Researcher: The target is an AMP-binding enzyme C-terminal domain-containing protein from unclassified Candidatus Hydrogenedentes, possibly just one domain of it: MFKTGGENVFPCEIETVLEAHPAVLYSAVIAAPDNIYDEVAHAHVMVVPGAKVTVEELEAWCREHLASFRVPRILRIHPSLPLLASGKVDKLRLREMTEET

The starting binder is a 124-residue nanobody: QVQLVESVGGLVQPGDSLRLSCAASGPTFSLYNMAWFRQVPGKEREFVSHINTIGGALYADSVEGRFTISRDSAKRTVYLQMNTLAPEDTAAYYCAAIATSGELRRSGYPDISWGQGTLVTVSS

In silico complex, binder last:
């Protein structure tokens, strides 16, 4: 859980909405710093190989199914996501990979 | 590990329909997204269709409107209804199971489990 503009945001609620999309296999939502809202959601998604889906389509999906403060500020599609030994997405590693730029 | 068994394919004429089925072993069927891929010899395996655990379906452009994927949790089976078949649909069709649980992935199950493949031939 983190806060966006004083509202509670639960990554799993966003991840559940993303994974309901037919093109989405796995997702991970992480908190990222924001000068105005303290933290905002960044979404990282792995899609079905060979699927034709765009970031804009997934963002529209989120706007359709989430309250506006829960909609990810940034959404990226990745060929794979880093995993923990448990098989869950390694959110610390993912944050490091995306912050290196 | 999930085991997948596809139905026998067949030889059909252009414009015909054919339904493929794929039975999954074990009690964890509800933890898999299911998919169909196809491969023509000498070419890479291509995506055909995917269905998630709640029934959301996705299709390749080349088959959308002609093919329908569905799943039956009680029978632990995924189906591919193929209508208006054309010679370009001739391929080996593979059922695939994609684990959604980290425990299944961690315990040595591959991210994608494949069936043996079944040949569909649409004559010219």
């Amino acid at each position: 859980m983190f806060k966006t503009g004083g509202e509670n945001v639960f990554p799993c609620e966003i991840e559940t909405v993303l994974e309901a999309h037919p093109a989405v296999l796995y997702s991970a939502v992480i908190a990222a710093p924001d000068n105005i809202y303290d933290e905002v959601a960044h979404a990282h998604v792995m899609v079905v190989p060979g699927a034709k889906v765009t970031v804009e389509e997934l963002e529209a999906w989120c706007r359709e199914h989430l309250a506006s403060f829960r909609v990810p500020r940034i959404l990226r599609i990745h060929p794979s996501l880093p995993l923990l030994a448990s098989g869950k997405v390694d959110k610390l590693r993912l944050r490091e990979m995306t912050e290196e730029t | 590990q999930v085991q997948l068994v596809e139905s026998v394919g067949g030889l059909v004429q252009p414009g015909d329909s054919l339904r493929l089925s794929c039975a999954a072993s074990g009690p964890t069927f509800s933890l898999y997204n299911m998919a169909w891929f196809r491969q023509v010899p000498g070419k890479e395996r291509e995506f055909v269709s995917h269905i998630n655990t709640i029934g959301g379906a996705l299709y390749a452009d080349s088959v959308e409107g002609r093919f329908t994927i569905s799943r039956d949790s009680a029978k632990r089976t995924v189906y591919l209804q193929m209508n208006t078949l054309a010679p370009e649909d001739t391929a080996a069709y593979y059922c695939a199971a994609i684990a959604t649980s980290g425990e299944l992935r961690r315990s040595g199950y591959p991210d994608i489990s494949w069936g043996q493949g079944t040949l569909v031939t649409v004559s010219s």

How does it sit?

Modeller: Every structure and binding outcome here is predicted from a modelled interface, not measured. Numbering is sequential along each chain, with no antibody scheme.

In the binder's CDR2, H50 and N52 hydrogen-bond to the target backbone at P22 and A20, while I54 and L58 pack around that stretch. Framework F47 rests on target V48 and G50, and framework D61 forms a salt bridge with target K52. In CDR3, I98 meets target L25, the A99 backbone hydrogen-bonds to target Y26, and R105 reaches target Y26 and G87. Each round changes the incumbent, the best design so far.

Researcher: What happens with H50→W + G102→W?

Modeller: Besides its hydrogen bond, H50 packs against target L25 and V48; G102 in CDR3 grazes target S86, G87 and K88. The variant ranks far lower. No reliable pose emerges. Tryptophan may be too bulky for the histidine's site, but either change could be responsible.

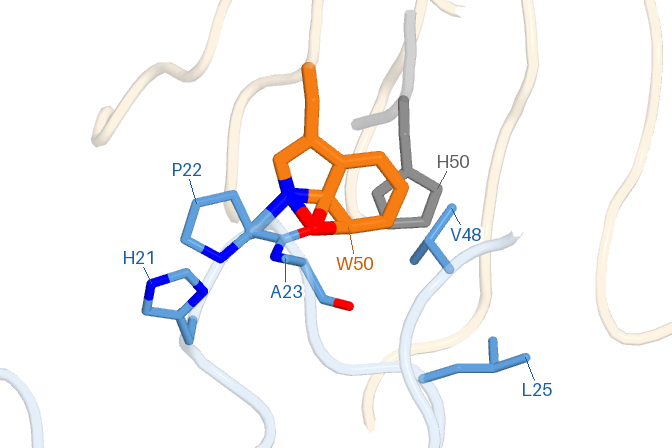
H50→W near target P22, L25 and V48, with the old side chain gray, the new one orange and target residues blue. Throughout, dashed lines are the polar contacts of just the one model drawn; the text counts only contacts that most of the models share.

Researcher: And N33→H + Y109→Q?

Modeller: N33 in CDR1 brushes target V24 and L25, while Y109 in CDR3 has no lasting contact. This ranks higher and becomes the incumbent. H33 packs against target L25, and Q109 skims target M46, P79 and S80. Nearby, binder G108 gains a backbone-to-backbone hydrogen bond with target L81, and binder P110 reaches target P49. Better packing and a resettled CDR3 may both contribute.

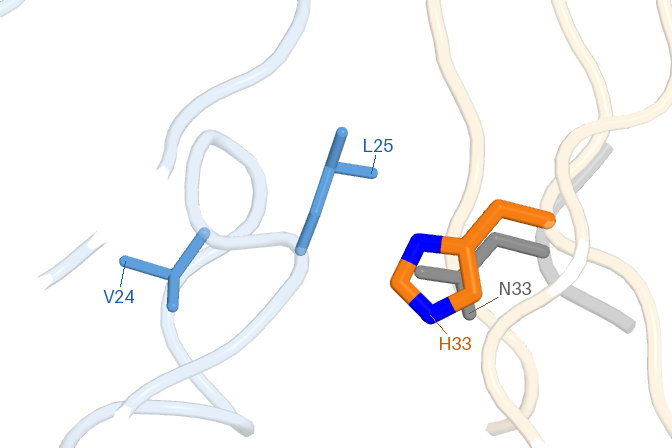
N33→H beside target V24 and L25.

Researcher: What about A57→T in CDR2?

Modeller: A57 only grazes target P22. The ranking is about level, so the incumbent stays. Threonine makes the same glancing contact, suggesting its extra atoms find little to engage.

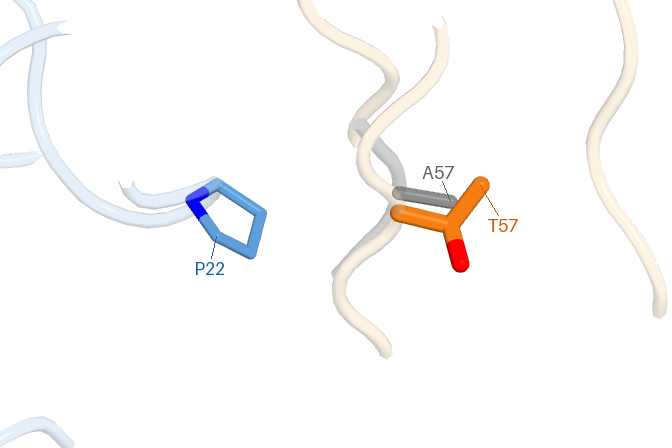
A57→T beside target P22.

Researcher: How does P110→L fare?

Modeller: P110 lies against target L25, M46 and P49. The variant ranks about the same and is not kept. Leucine holds target L25 and M46 without P49, while binder H50 regains packing on target L25. This nonpolar patch seems to accept either side chain.

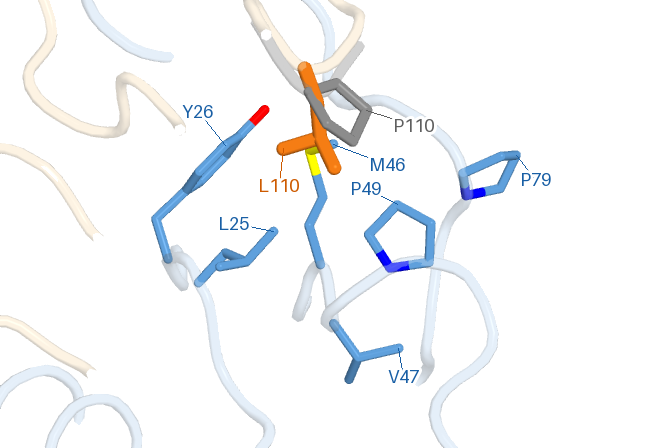
P110→L among target L25, Y26, M46 and P49.

Researcher: And R105→G + P110→V?

Modeller: R105 packs against target Y26 and hydrogen-bonds to the target's G87 backbone; P110 covers that nonpolar patch. The pair ranks lower. Glycine makes no steady contact, and the bond from binder G108 to target L81 disappears. Valine packs against target L25, Y26 and M46, binder L58 reaches target A51, and the binder's T100 backbone bonds to target Y26. Those gains apparently fail to cover the losses.

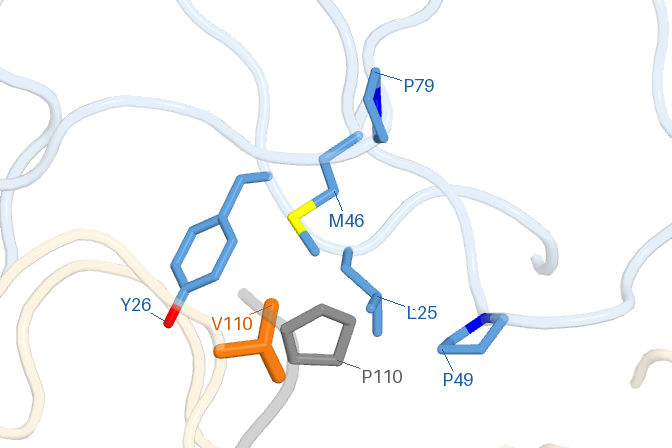
P110→V among target L25, Y26 and M46.

Researcher: What comes of H50→Y + G56→K?

Modeller: H50 bonds to the backbone of target P22 and packs against target V48, while G56 lightly touches the same proline. This ranks far lower, with no dependable pose. A larger ring at 50 may again fit poorly, though replacing the glycine could also hurt.

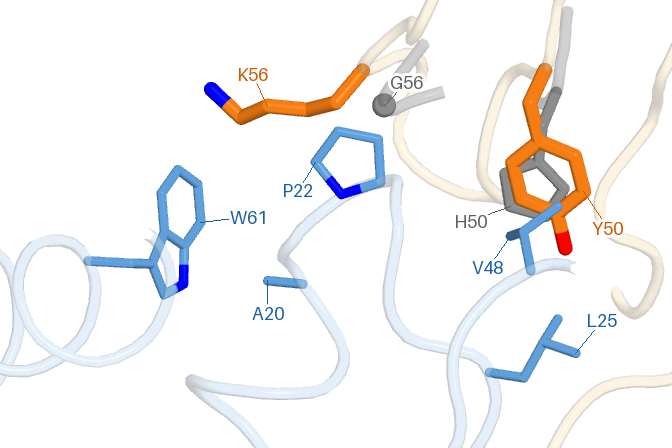
H50→Y + G56→K near target A20, P22, L25 and V48.

Researcher: What does G56→L do alone?

Modeller: It replaces that glycine at the edge of target P22, and the design ranks lower. Leucine does pack against the proline, so the contacts don't explain the drop. Perhaps CDR2 needs a backbone shape that glycine adopts more easily.

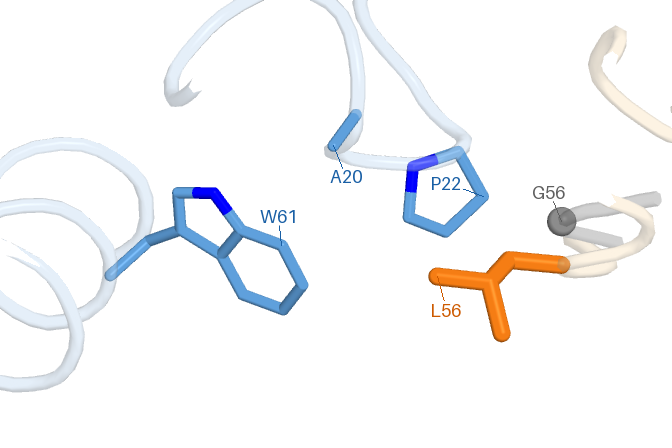
G56→L near target A20, P22 and W61.

Researcher: How about R105→K + S107→I?

Modeller: R105 holds target Y26 and G87, and S107 brushes target L83. The result ranks far lower. Lysine packs against target G87 without the hydrogen bond, and isoleucine finds no steady partner. Binder G108 loses its bond to target L81, and binder P110 leaves target L25 and M46. The pair seems to unseat this part of CDR3 despite preserving its charge.

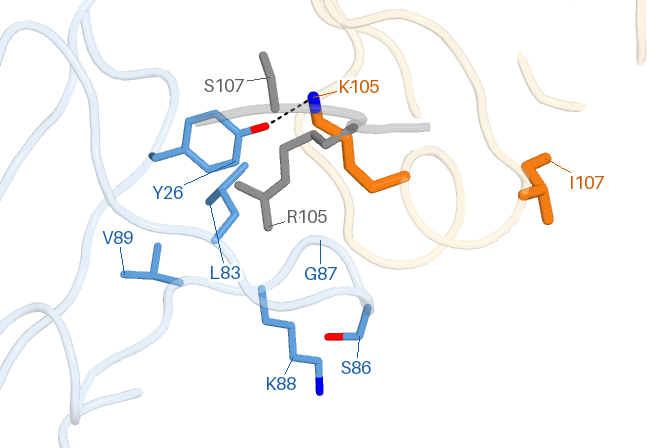
R105→K + S107→I near target Y26, L83 and G87.

Researcher: And T100→P + S101→R?

Modeller: In CDR3, T100 skims target L25 and Y26, and S101 has no stable contact. Together the changes rank higher, giving a new incumbent. R101 forms salt bridges with target E15 and E19, packs against them and target Y26, and hydrogen-bonds to the target's S27 backbone. P100 just grazes target Y26.

The loop's contacts also shift. Binder L104 gains target Y26 and M46, binder P110 trades target P49 for Y26, and binder R105 releases target Y26 and G87. Arginine's reach to the acidic helix plausibly outweighs its closeness to the positive target K91, but proline may help by shaping the loop.

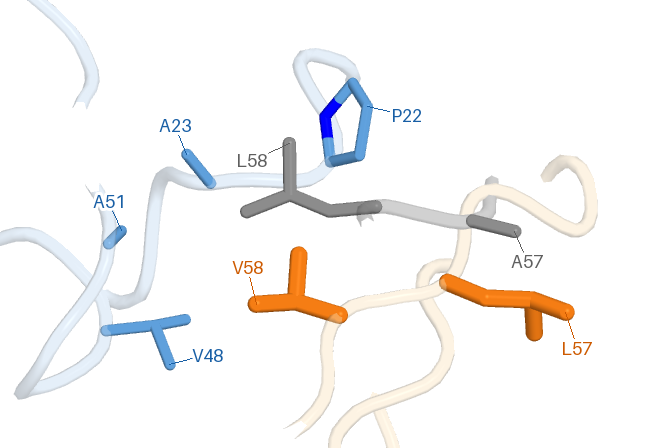
A57→L + L58→V near target P22, A23, V48 and A51.

Researcher: Before that, what comes of A57→L + L58→V, made on the incumbent that carries only N33→H + Y109→Q?

Modeller: A57 grazes target P22, and L58 packs against target P22 and A23. That variant ranks far lower and has no trustworthy pose. Shortening 58 may remove useful packing, or enlarging 57 may disturb the loop. Later rounds build on the design with P100 and R101.

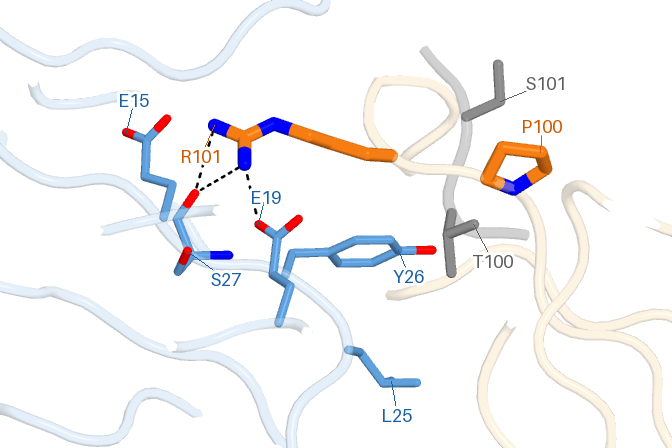
T100→P + S101→R near target E15, E19, Y26 and S27.

Researcher: What follows from I54→V + D111→E?

Modeller: I54 packs against target A20, and D111 in CDR3 brushes target Y26. This ranks lower. Neither replacement keeps a steady contact; binder R101 also stops packing against target E15, and binder L104 leaves target M46. Valine may be too short to reach the helix, though the glutamate's share is unknown.

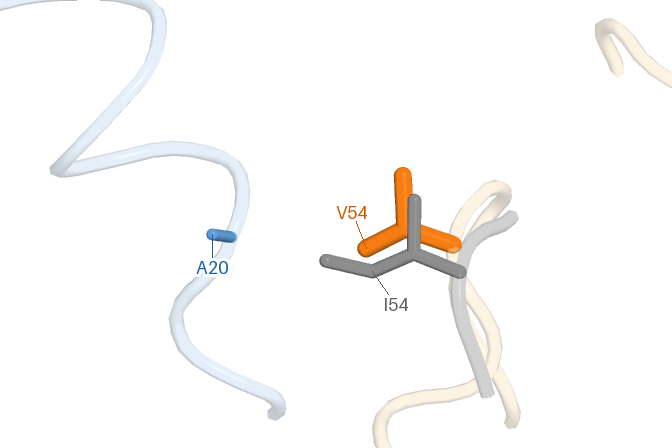
I54→V beside target A20.

Researcher: How does P110→L do on this incumbent?

Modeller: P110 now rests on target L25, Y26 and M46. The ranking hardly moves, and proline stays. Leucine swaps target Y26 for P49, binder H50 picks up target L25, and binder R101 loses packing against target E15. It looks like an even trade.

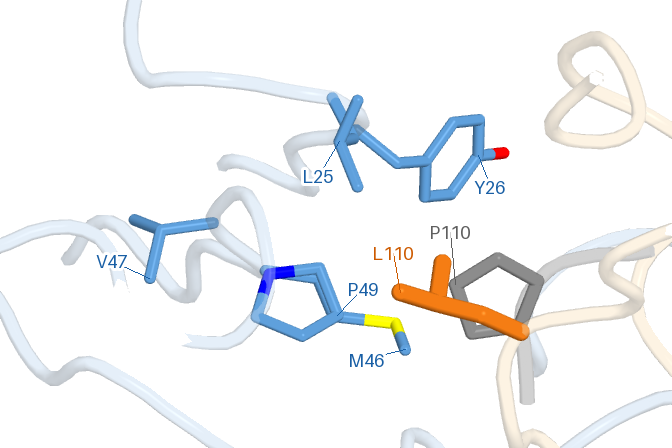
P110→L among target L25, Y26, M46 and P49.

Researcher: And L31→K + E103→Y?

Modeller: Neither L31 in CDR1 nor E103 in CDR3 steadily touches the target. The variant ranks about level and is set aside. The new side chains make no lasting contact either, which probably explains it. Elsewhere, binder Q109 gains packing against target S80, while binder R101 loses its packing against target E15.

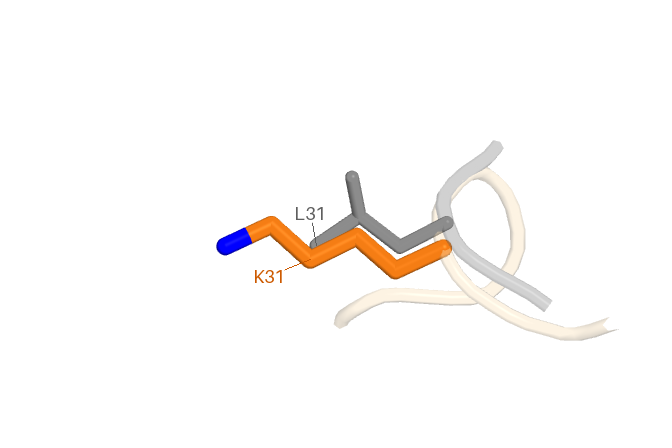
L31→K, with no target residue close enough to draw.

Researcher: What about N52→E + R105→Y?

Modeller: N52 hydrogen-bonds to the backbone of target A20, while R105 now only skims target L83. This round ranks far lower, without a credible pose. Glutamate cannot donate a hydrogen bond as asparagine does, and it would bring negative charge near target E19. That is a plausible cause, but the tyrosine cannot be excluded.

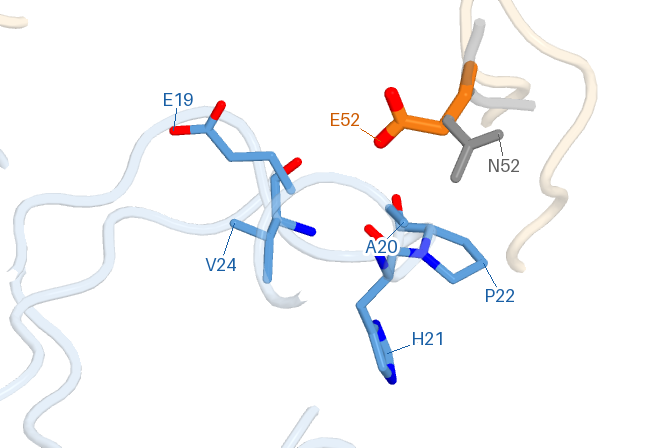
N52→E near target E19, A20 and P22.

Researcher: What does D111→N do?

Modeller: D111 has just a light contact with target Y26. The change ranks higher and joins the incumbent. Asparagine touches that tyrosine just as lightly, and binder R101 loses packing against target E15 while keeping the salt bridge, so the contacts don't explain the gain. Removing a negative charge may help, which would fit the lower rank of the pair containing glutamate here.

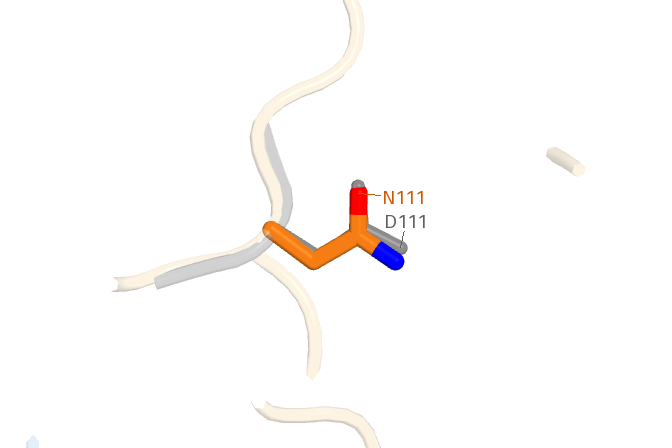
D111→N, with no target residue near enough to show.

Researcher: And P100→L?

Modeller: P100 only brushes target Y26. With leucine, the design ranks lower. The new side chain has no steady contact, binder R101 loses its salt bridge to target E15, and binder P110 comes off target Y26. Proline's rigid backbone probably helps position the rest of the loop.

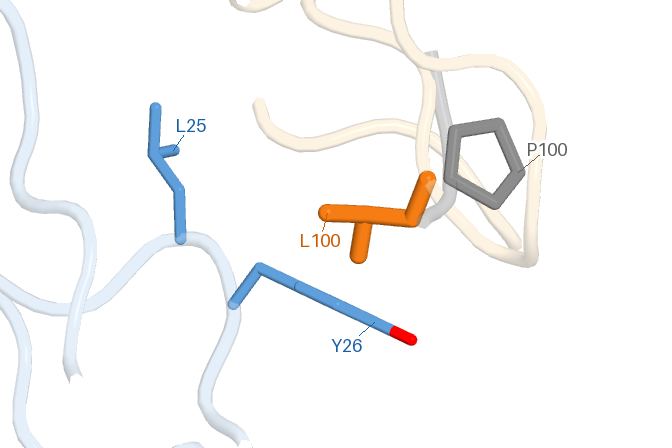
P100→L beside target L25 and Y26.

Researcher: How does E103→Y + P110→L come out?

Modeller: E103 has no stable partner on the target, and P110 covers target L25, Y26 and M46. The combination ranks lower. Tyrosine stays unengaged, leucine keeps those contacts and adds target P49, binder H50 gains target L25, and the binder's P100 backbone bonds to target Y26. The contacts don't account for the drop. Both changes appear in level rounds on earlier incumbents, so their effect may depend on context.

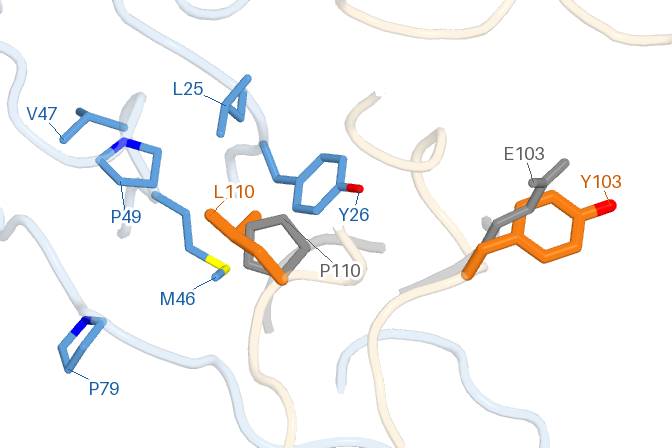
E103→Y + P110→L with target L25, Y26, M46 and P49.

Researcher: And P100→A + P110→L?

Modeller: P100 grazes target Y26, and P110 packs against target L25, Y26 and M46. This roughly ties with the incumbent, which stays. Alanine has no steady contact, and leucine keeps target L25 and M46. Binder A99 loses its bond to target Y26, and binder R101 lets go of target Y26 and S27. New packing may compensate, with framework F37 on target P49 and binder H50 on target L25.

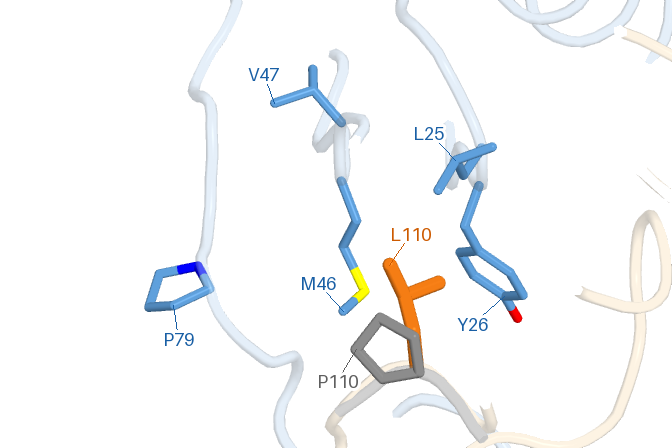
P110→L among target L25, Y26 and M46.

Researcher: What does A57→T do in this background?

Modeller: A57 still sits at the fringe of target P22. The rank is essentially unchanged, and alanine remains. Threonine again makes only slight contact, apparently adding nothing useful.

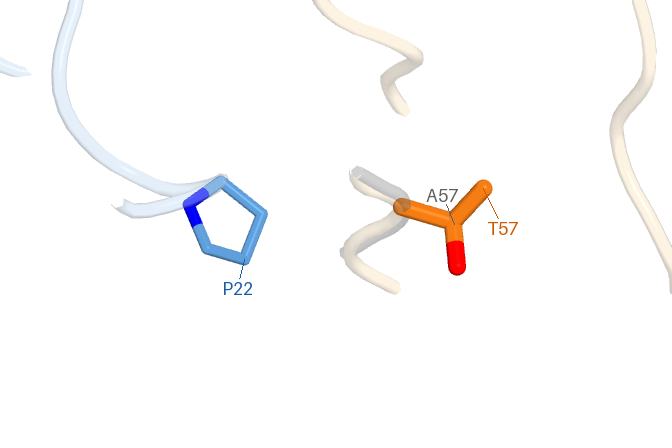
A57→T next to target P22.

Researcher: Which design is best overall?

Modeller: The one carrying N33→H + T100→P + S101→R + Y109→Q + D111→N. It ranks far higher than the start, and its interface is predicted with confidence: QVQLVESVGGLVQPGDSLRLSCAASGPTFSLYHMAWFRQVPGKEREFVSHINTIGGALYADSVEGRFTISRDSAKRTVYLQMNTLAPEDTAAYYCAAIAPRGELRRSGQPNISWGQGTLVTVSS

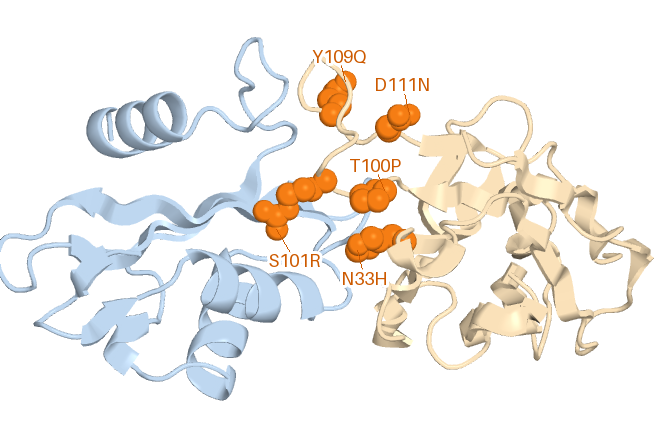
The whole final complex, with the target pale blue, the binder pale orange and side chains that differ from the start as orange spheres.

Researcher: So what does this target want from a binder?

Modeller: The predictions favor nonpolar and ring side chains over target L25, Y26 and M46, supplied by binder H33, I98, L104 and P110. Beside that patch, they favor a long positive side chain, binder R101, reaching target E15 and E19, with proline before it and a neutral amide at binder 111. Backbone hydrogen bonds from binder A99 to target Y26 and from binder G108 to target L81 complete the CDR3 contact.

Around target A20 to A23, the favored design keeps hydrogen-bonding H50 and N52, nonpolar I54 and L58, and flexible G56 in its CDR2. Framework F47 and D61 pack against the target's V48 loop and pair with target K52, respectively, though neither is varied.

The predictions argue against leucine at binder 56 or 100. On the weaker evidence of paired changes, they also discourage larger rings at binder 50, an acid at 52, shorter side chains at 54 or 58, and replacing R105. Leucine at binder 110 and threonine at 57 offer no predicted gain, and extra contacts alone do not ensure a higher rank.